# Reading a Nanobody Interface on a VapC-Family Toxin

The surface covered here is a patch of helices on a bacterial toxin of the VapC family. It offers a run of tyrosines, alanines and leucines, greasy and partly aromatic, bordered by charged side chains of both signs. The binder is a nanobody, which meets this patch mainly through its three CDR loops. Every structure and every verdict on binding below is computed; none has been measured at the bench.

Target sequence: MEYLVDTNLLFDYYRGNQSAKNYFDMLKEGKVKFSISVITESEIWYGIKDDAELLYWLALIDQVECINVDSKIARKAGDIFKKYGHYMGKTKKNDYRFMGDAFIAATAHVCDLKLLTANIKHFKQLESRDIIDCEAYSPDD

Starting nanobody sequence: QVQLVESGGGLVQPGRSLRLSCAASGYLSNFPFVAWYRQAPGKQRELVASIIFGVIINYADSVKGRFTISRDNGKNTVYLQMNSLKPEDTAVYYCNVGGREYWGQGTQVTVSS

Residues are numbered sequentially along each chain as shown, not by an antibody scheme. In the starting model, CDR1 residues F31, P32 and F33 lie along the target's Y13 to G16 and reach A52 and Y56. N30 hydrogen-bonds to target Q18. In CDR2, I52 and F53 cover the helix that carries L55, Y56, A59 and L60, and in CDR3, R100 forms a salt bridge with target D50. Each mutant is compared with the incumbent, the best design so far, which at first is this starting design.

## 1. G to A at position 98 with Y to L at position 102

There is reason to expect that G to A at position 98, combined with Y to L at position 102, makes binding to the target neither stronger nor weaker. Both residues are in CDR3. G98 lies lightly against target Y14 and R15, and A98 settles more firmly on Y14. Y102 grazes R15, whereas L102 has no lasting contact. N30 also loses its packing on target G16. These small gains and losses may offset one another, though the pair cannot be separated. The incumbent stays as it was.

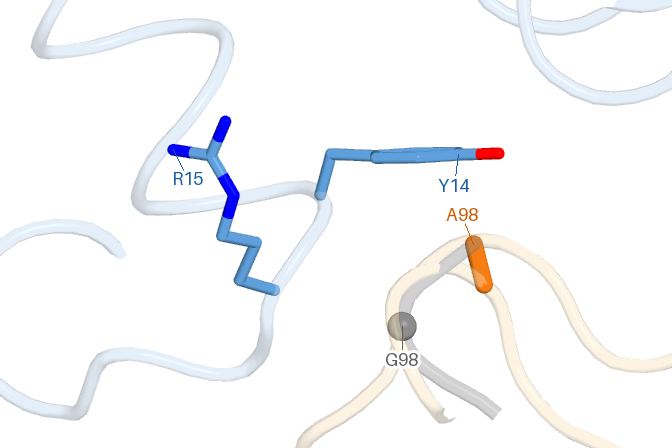
G to A at position 98, with the old side chain in gray, the new one in orange and target residues Y14 and R15 in blue. These views use one predicted model apiece and draw its polar contacts as dashes; only those that persist from model to model count as bonds in the text.

## 2. N to I at position 30 with V to D at position 55

When N to I at position 30 and V to D at position 55 are introduced together into the incumbent, predicted binding to the target is improved. In CDR1, N30 packs on target G16 and K21 and hydrogen-bonds to Q18. I30 gives up that hydrogen bond but packs on G16, N17, Q18 and K21. Position 55, in CDR2, has no steady target contact with either residue. A likely reason is the broader nonpolar contact of isoleucine, but no mutant isolates it from the aspartate. Both swaps are carried forward in the new incumbent.

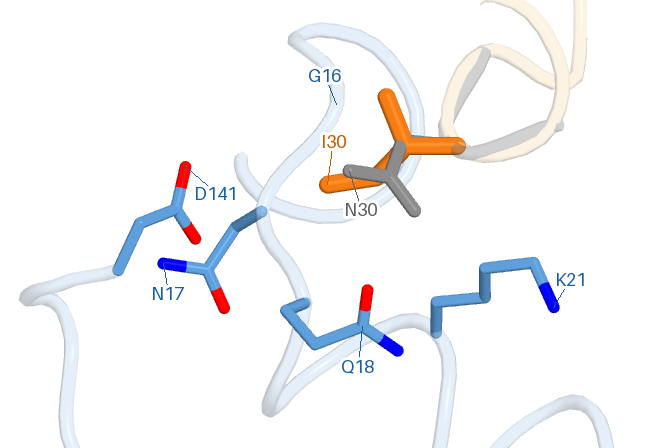
N to I at position 30, shown with target residues G16, N17, Q18, K21 and D141.

## 3. R to K at position 100

Predicted binding strength for the R to K mutant at position 100 seems far lower than for the incumbent. In the incumbent, this CDR3 arginine packs on target K49, despite the like charge, and forms a salt bridge with E53. With K100 the model no longer places the nanobody on the target with any certainty, so no new contacts can be read. Both side chains are positive, so charge alone does not account for the loss; arginine's larger charged group may be better at serving both neighbors. R100 stays.

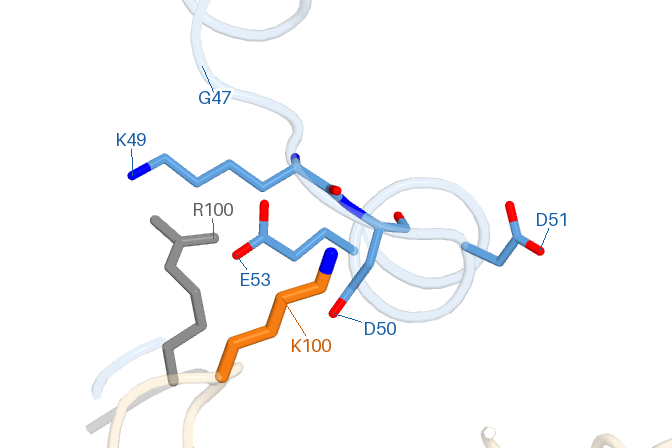
R to K at position 100, laid onto the earlier design's pose, with target residues G47, K49, D50, D51 and E53.

## 4. F to Y at position 53

Model output for F to Y at position 53: impaired predicted binding to the target. F53, in CDR2, packs on target Y13, Y56, A59, L60 and Q63. Y53 keeps only Y13 and L60, and I30 loses its packing on Q18. Tyrosine is phenylalanine plus a hydroxyl, and that extra polar group probably suits this largely greasy spot poorly. The incumbent keeps F53.

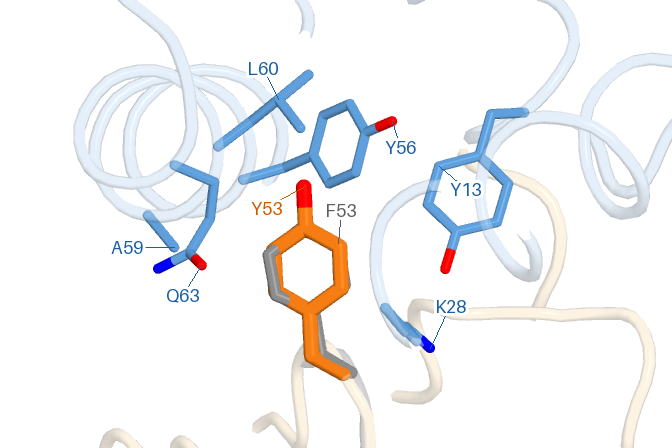
F to Y at position 53, shown with target residues Y13, K28, Y56, A59, L60 and Q63.

## 5. G to N at position 99

There is reason to expect that G to N at position 99 makes binding to the target far weaker. G99 sits in CDR3, where it only grazes target Y14. With N99 the predicted placement of the nanobody becomes unreliable, leaving no contacts to compare. Asparagine brings a polar side chain to a place beside an aromatic ring, which may be part of the trouble, but the model does not show the cause. The glycine is retained.

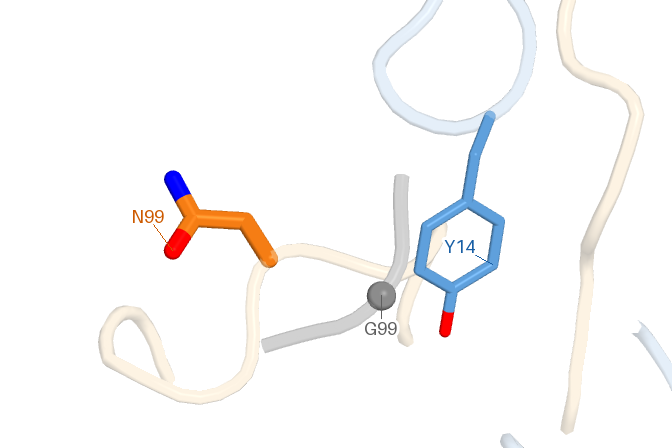
G to N at position 99, laid onto the earlier design's pose, with target residue Y14.

## 6. F to Y at position 33

When F to Y at position 33 is introduced into the incumbent, predicted binding to the target is greatly weakened. F33, in CDR1, packs on target Y14, A52 and Y56, near the middle of the patch. For Y33 the model offers no dependable placement. The swap adds a single hydroxyl, so the inference is that this site has little tolerance for a polar group among nonpolar contacts. F33 remains in the incumbent.

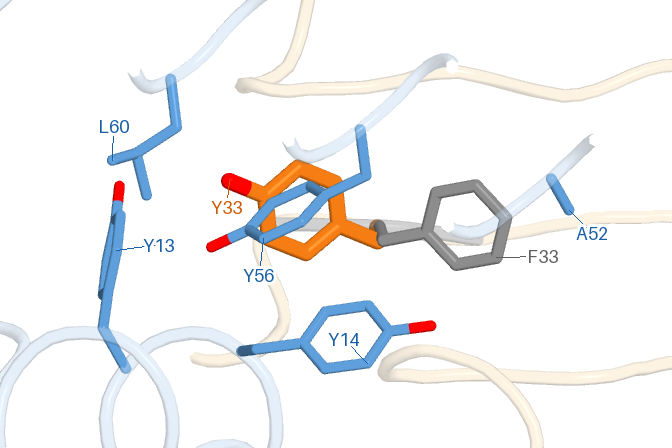
F to Y at position 33, laid onto the earlier design's pose, with target residues Y13, Y14, A52, Y56 and L60.

## 7. F to L at position 53

Predicted binding strength for the F to L mutant at position 53 seems far higher than for the incumbent. The contact list alone would not suggest it: F53 packs on target Y13, Y56, A59, L60 and Q63, while L53 keeps only Y56, A59 and L60. Elsewhere, I30 loses Q18 and I52 loses A59. Leucine is smaller than phenylalanine and just as free of polar groups, so it may simply fit better here, but the contacts do not prove it. L53 is carried forward in the new incumbent.

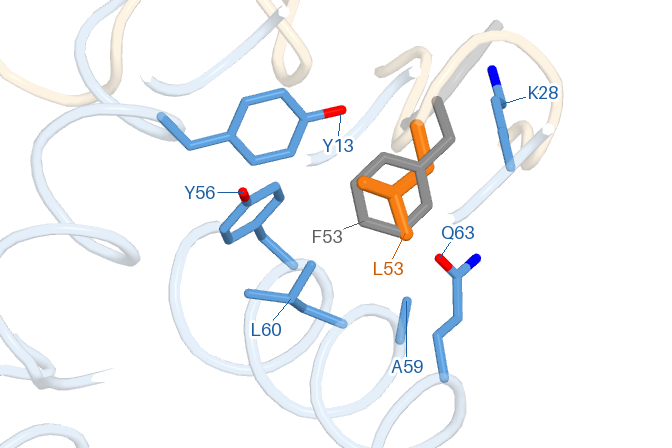
F to L at position 53, shown with target residues Y13, K28, Y56, A59, L60 and Q63.

## 8. G to D at position 98

Model output for G to D at position 98: severely impaired predicted binding to the target. G98, in CDR3, touches target Y14 and R15 only lightly. A negative charge near R15 might look attractive on paper, yet with D98 the model cannot settle on a placement. Alanine at this position, tried alongside a second swap, was tolerated, so the size or charge of aspartate may be at fault; the contacts do not say which. G98 stays.

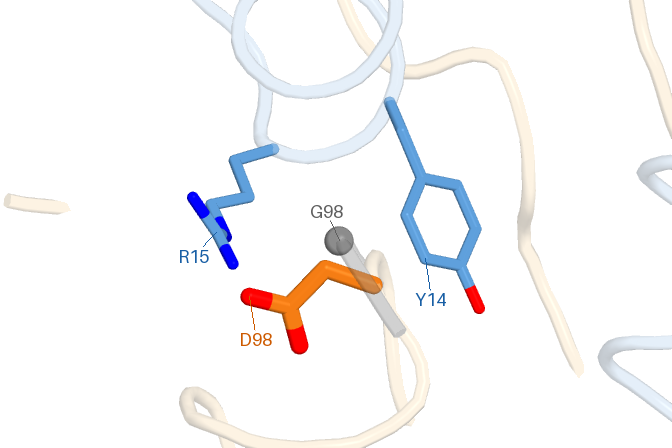
G to D at position 98, laid onto the earlier design's pose, with target residues Y14 and R15.

## 9. S to N at position 29

There is reason to expect that S to N at position 29 makes binding to the target weaker. S29, in CDR1, lies at the edge of the interface, just reaching target K21, and N29 does no more. Meanwhile R100 gains a salt bridge with target D50, which would ordinarily be counted in the mutant's favor. The contacts therefore leave this result unexplained. The incumbent keeps S29.

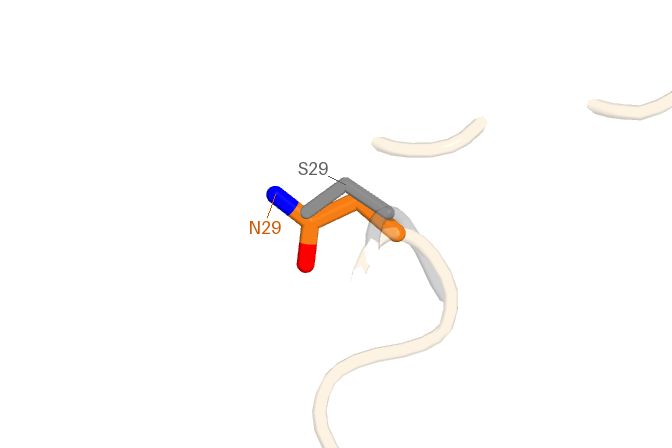
S to N at position 29, where no target residue lies close enough to be drawn.

## 10. F to L at position 31 with G to R at position 98

When F to L at position 31 and G to R at position 98 are introduced together into the incumbent, predicted binding to the target is greatly weakened. In CDR1, F31 packs on target R15 and G16, and L31 only grazes them. In CDR3, R98 does gain packing on Y14 and a salt bridge with D50. Against that, R100 loses its packing on K49 and its salt bridge with E53, and I52 loses L55. One reading is that a new charge pair does not repay the loss of an established one, though the two swaps cannot be told apart. Neither is kept.

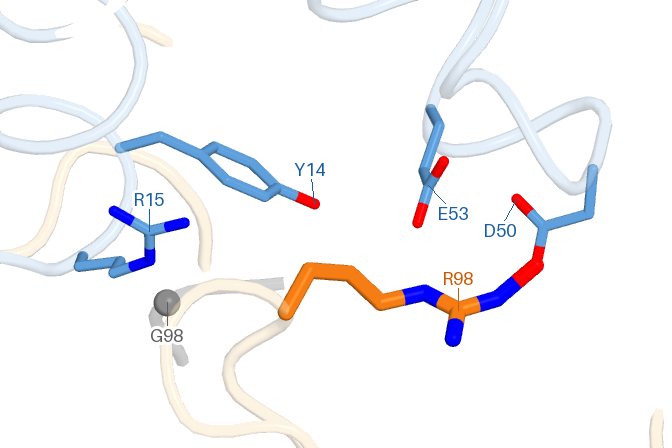
G to R at position 98, shown with target residues Y14, R15, D50 and E53.

## 11. L to W at position 53 with N to W at position 58

Predicted binding strength for the mutant with L to W at position 53 and N to W at position 58 seems lower than for the incumbent. Both positions are in CDR2. L53 packs on target Y56, A59 and L60. W53 spreads over F24, L27, K28, Y56, L60 and Q63, and its backbone hydrogen-bonds to K28. W58 packs on L55, just as N58 does. More contacts do not bring a better prediction here; tryptophan's bulk may be too much at one or both sites. The incumbent is unchanged.

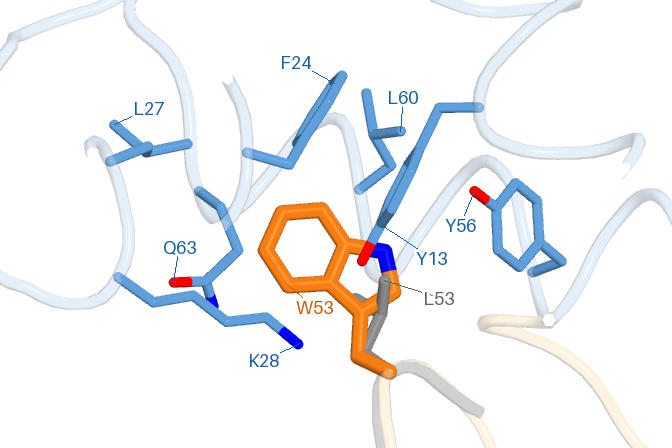
L to W at position 53, shown with target residues Y13, F24, L27, K28, Y56, L60 and Q63.

## 12. L to E at position 53

Model output for L to E at position 53: impaired predicted binding to the target. E53 forms a salt bridge with target K28 and both packs on and hydrogen-bonds to Y13. In exchange, it loses all of L53's packing on Y56, A59 and L60. The likely reason is that a charged side chain cannot replace leucine's nonpolar contact with this helix, even with a lysine in reach. L53 stays.

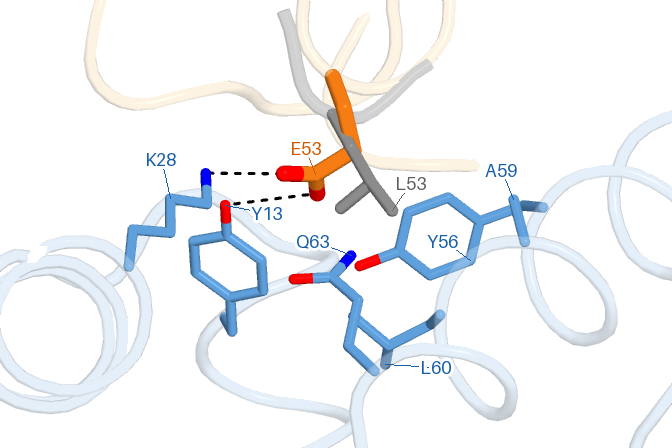
L to E at position 53, shown with target residues Y13, K28, Y56, A59, L60 and Q63.

## 13. F to S at position 31

There is reason to expect that F to S at position 31 makes binding to the target weaker. F31 packs on target R15 and G16; the side chain of S31 instead hydrogen-bonds to the backbone of Y14. Nearby, Y27 gains G16, I30 regains Q18 and Y37 hydrogen-bonds to D50, but R100 loses both K49 and its salt bridge with E53. Serine is small and polar, and probably cannot make up for the broad contact of the lost aromatic ring. The incumbent keeps F31.

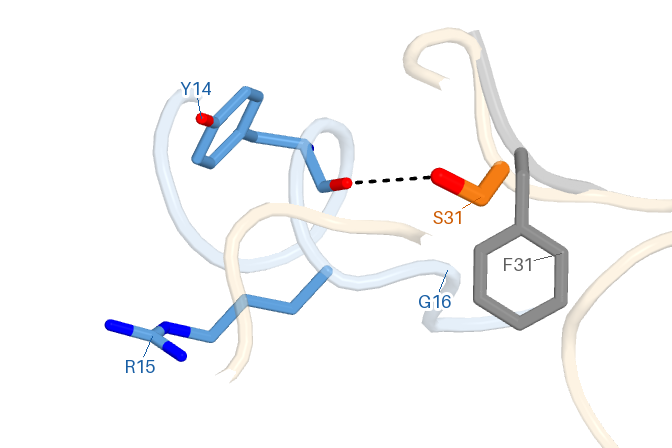
F to S at position 31, shown with target residues Y14, R15 and G16.

## 14. G to L at position 99

When G to L at position 99 is introduced into the incumbent, predicted binding to the target is improved. G99 only grazes target Y14, whereas L99 packs on Y14, E53 and Y56. E101 gains a salt bridge with R15, and the backbone of L53 gains a hydrogen bond to K28. There is a price: F33 loses Y14 and A52, and L53 loses Y56. The plainest inference is that a nonpolar side chain fills space beside the two tyrosines that glycine leaves open. L99 is carried forward in the new incumbent.

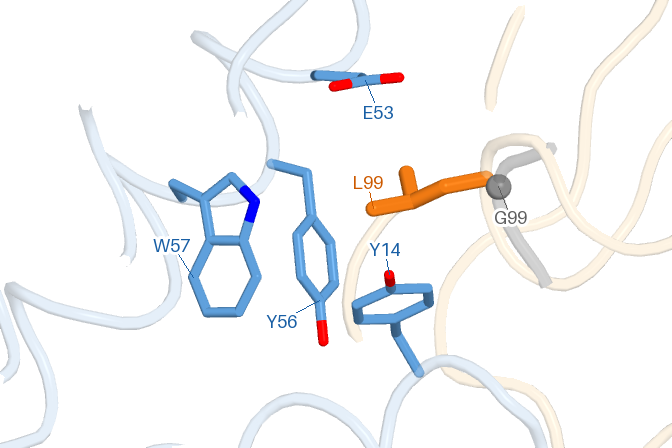
G to L at position 99, shown with target residues Y14, E53, Y56 and W57.

## 15. S to D at position 29

Predicted binding strength for the S to D mutant at position 29 seems level with the incumbent. D29, like S29, just reaches target K21. Opposite charges might be expected to attract, but no salt bridge forms in the model, which fits the lack of any clear change. The incumbent stands.

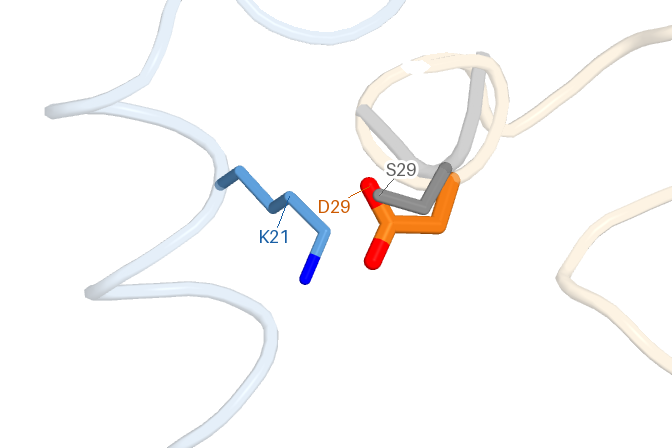
S to D at position 29, shown with target residue K21.

## The best design

The best design is the incumbent from the G to L swap at position 99. It differs from the starting nanobody by I30, D55, L53 and L99, and its predicted binding is far better.

Final nanobody sequence: QVQLVESGGGLVQPGRSLRLSCAASGYLSIFPFVAWYRQAPGKQRELVASIILGDIINYADSVKGRFTISRDNGKNTVYLQMNSLKPEDTAVYYCNVGLREYWGQGTQVTVSS

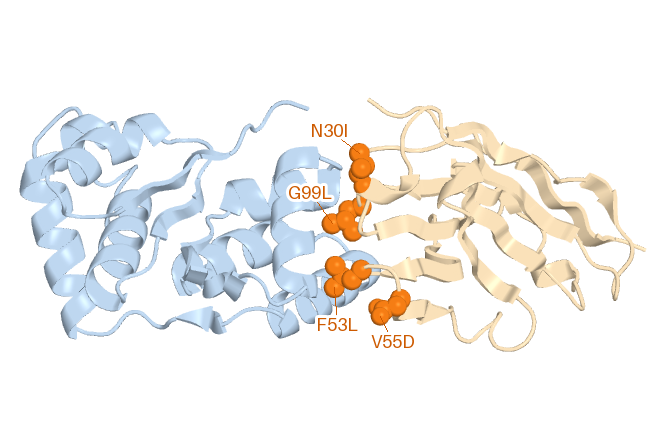
The whole final complex, with the target in pale blue, the nanobody in pale orange and the side chains that differ from the start as orange spheres.

## What this target wants from a binder

The predictions favor a nonpolar center with a charged rim. At position 53, facing target A59 and L60, they favor leucine: phenylalanine is acceptable but poorer, tyrosine and glutamate are worse, and tryptophan is worse in the one pairing tried. Position 33, against Y56, should stay phenylalanine, since even tyrosine is heavily penalized. Position 31, over R15 and G16, also favors phenylalanine; serine weakens the prediction, and leucine was tried only beside another swap.

At position 99, leucine suits the space by Y14 and Y56, while asparagine does not. Position 100 calls for arginine, which pairs with E53 in the final model; lysine is no substitute. Position 98 is best left small, as aspartate fails there and arginine fails in combination. Isoleucine at position 30 looks favorable over G16 and K21, but it arrived together with D55, so its share of the credit is open.

What to avoid is polar or charged groups in the nonpolar center, and the habit of counting contacts: W53 touches more of the target than L53, yet its mutant is predicted to bind less well.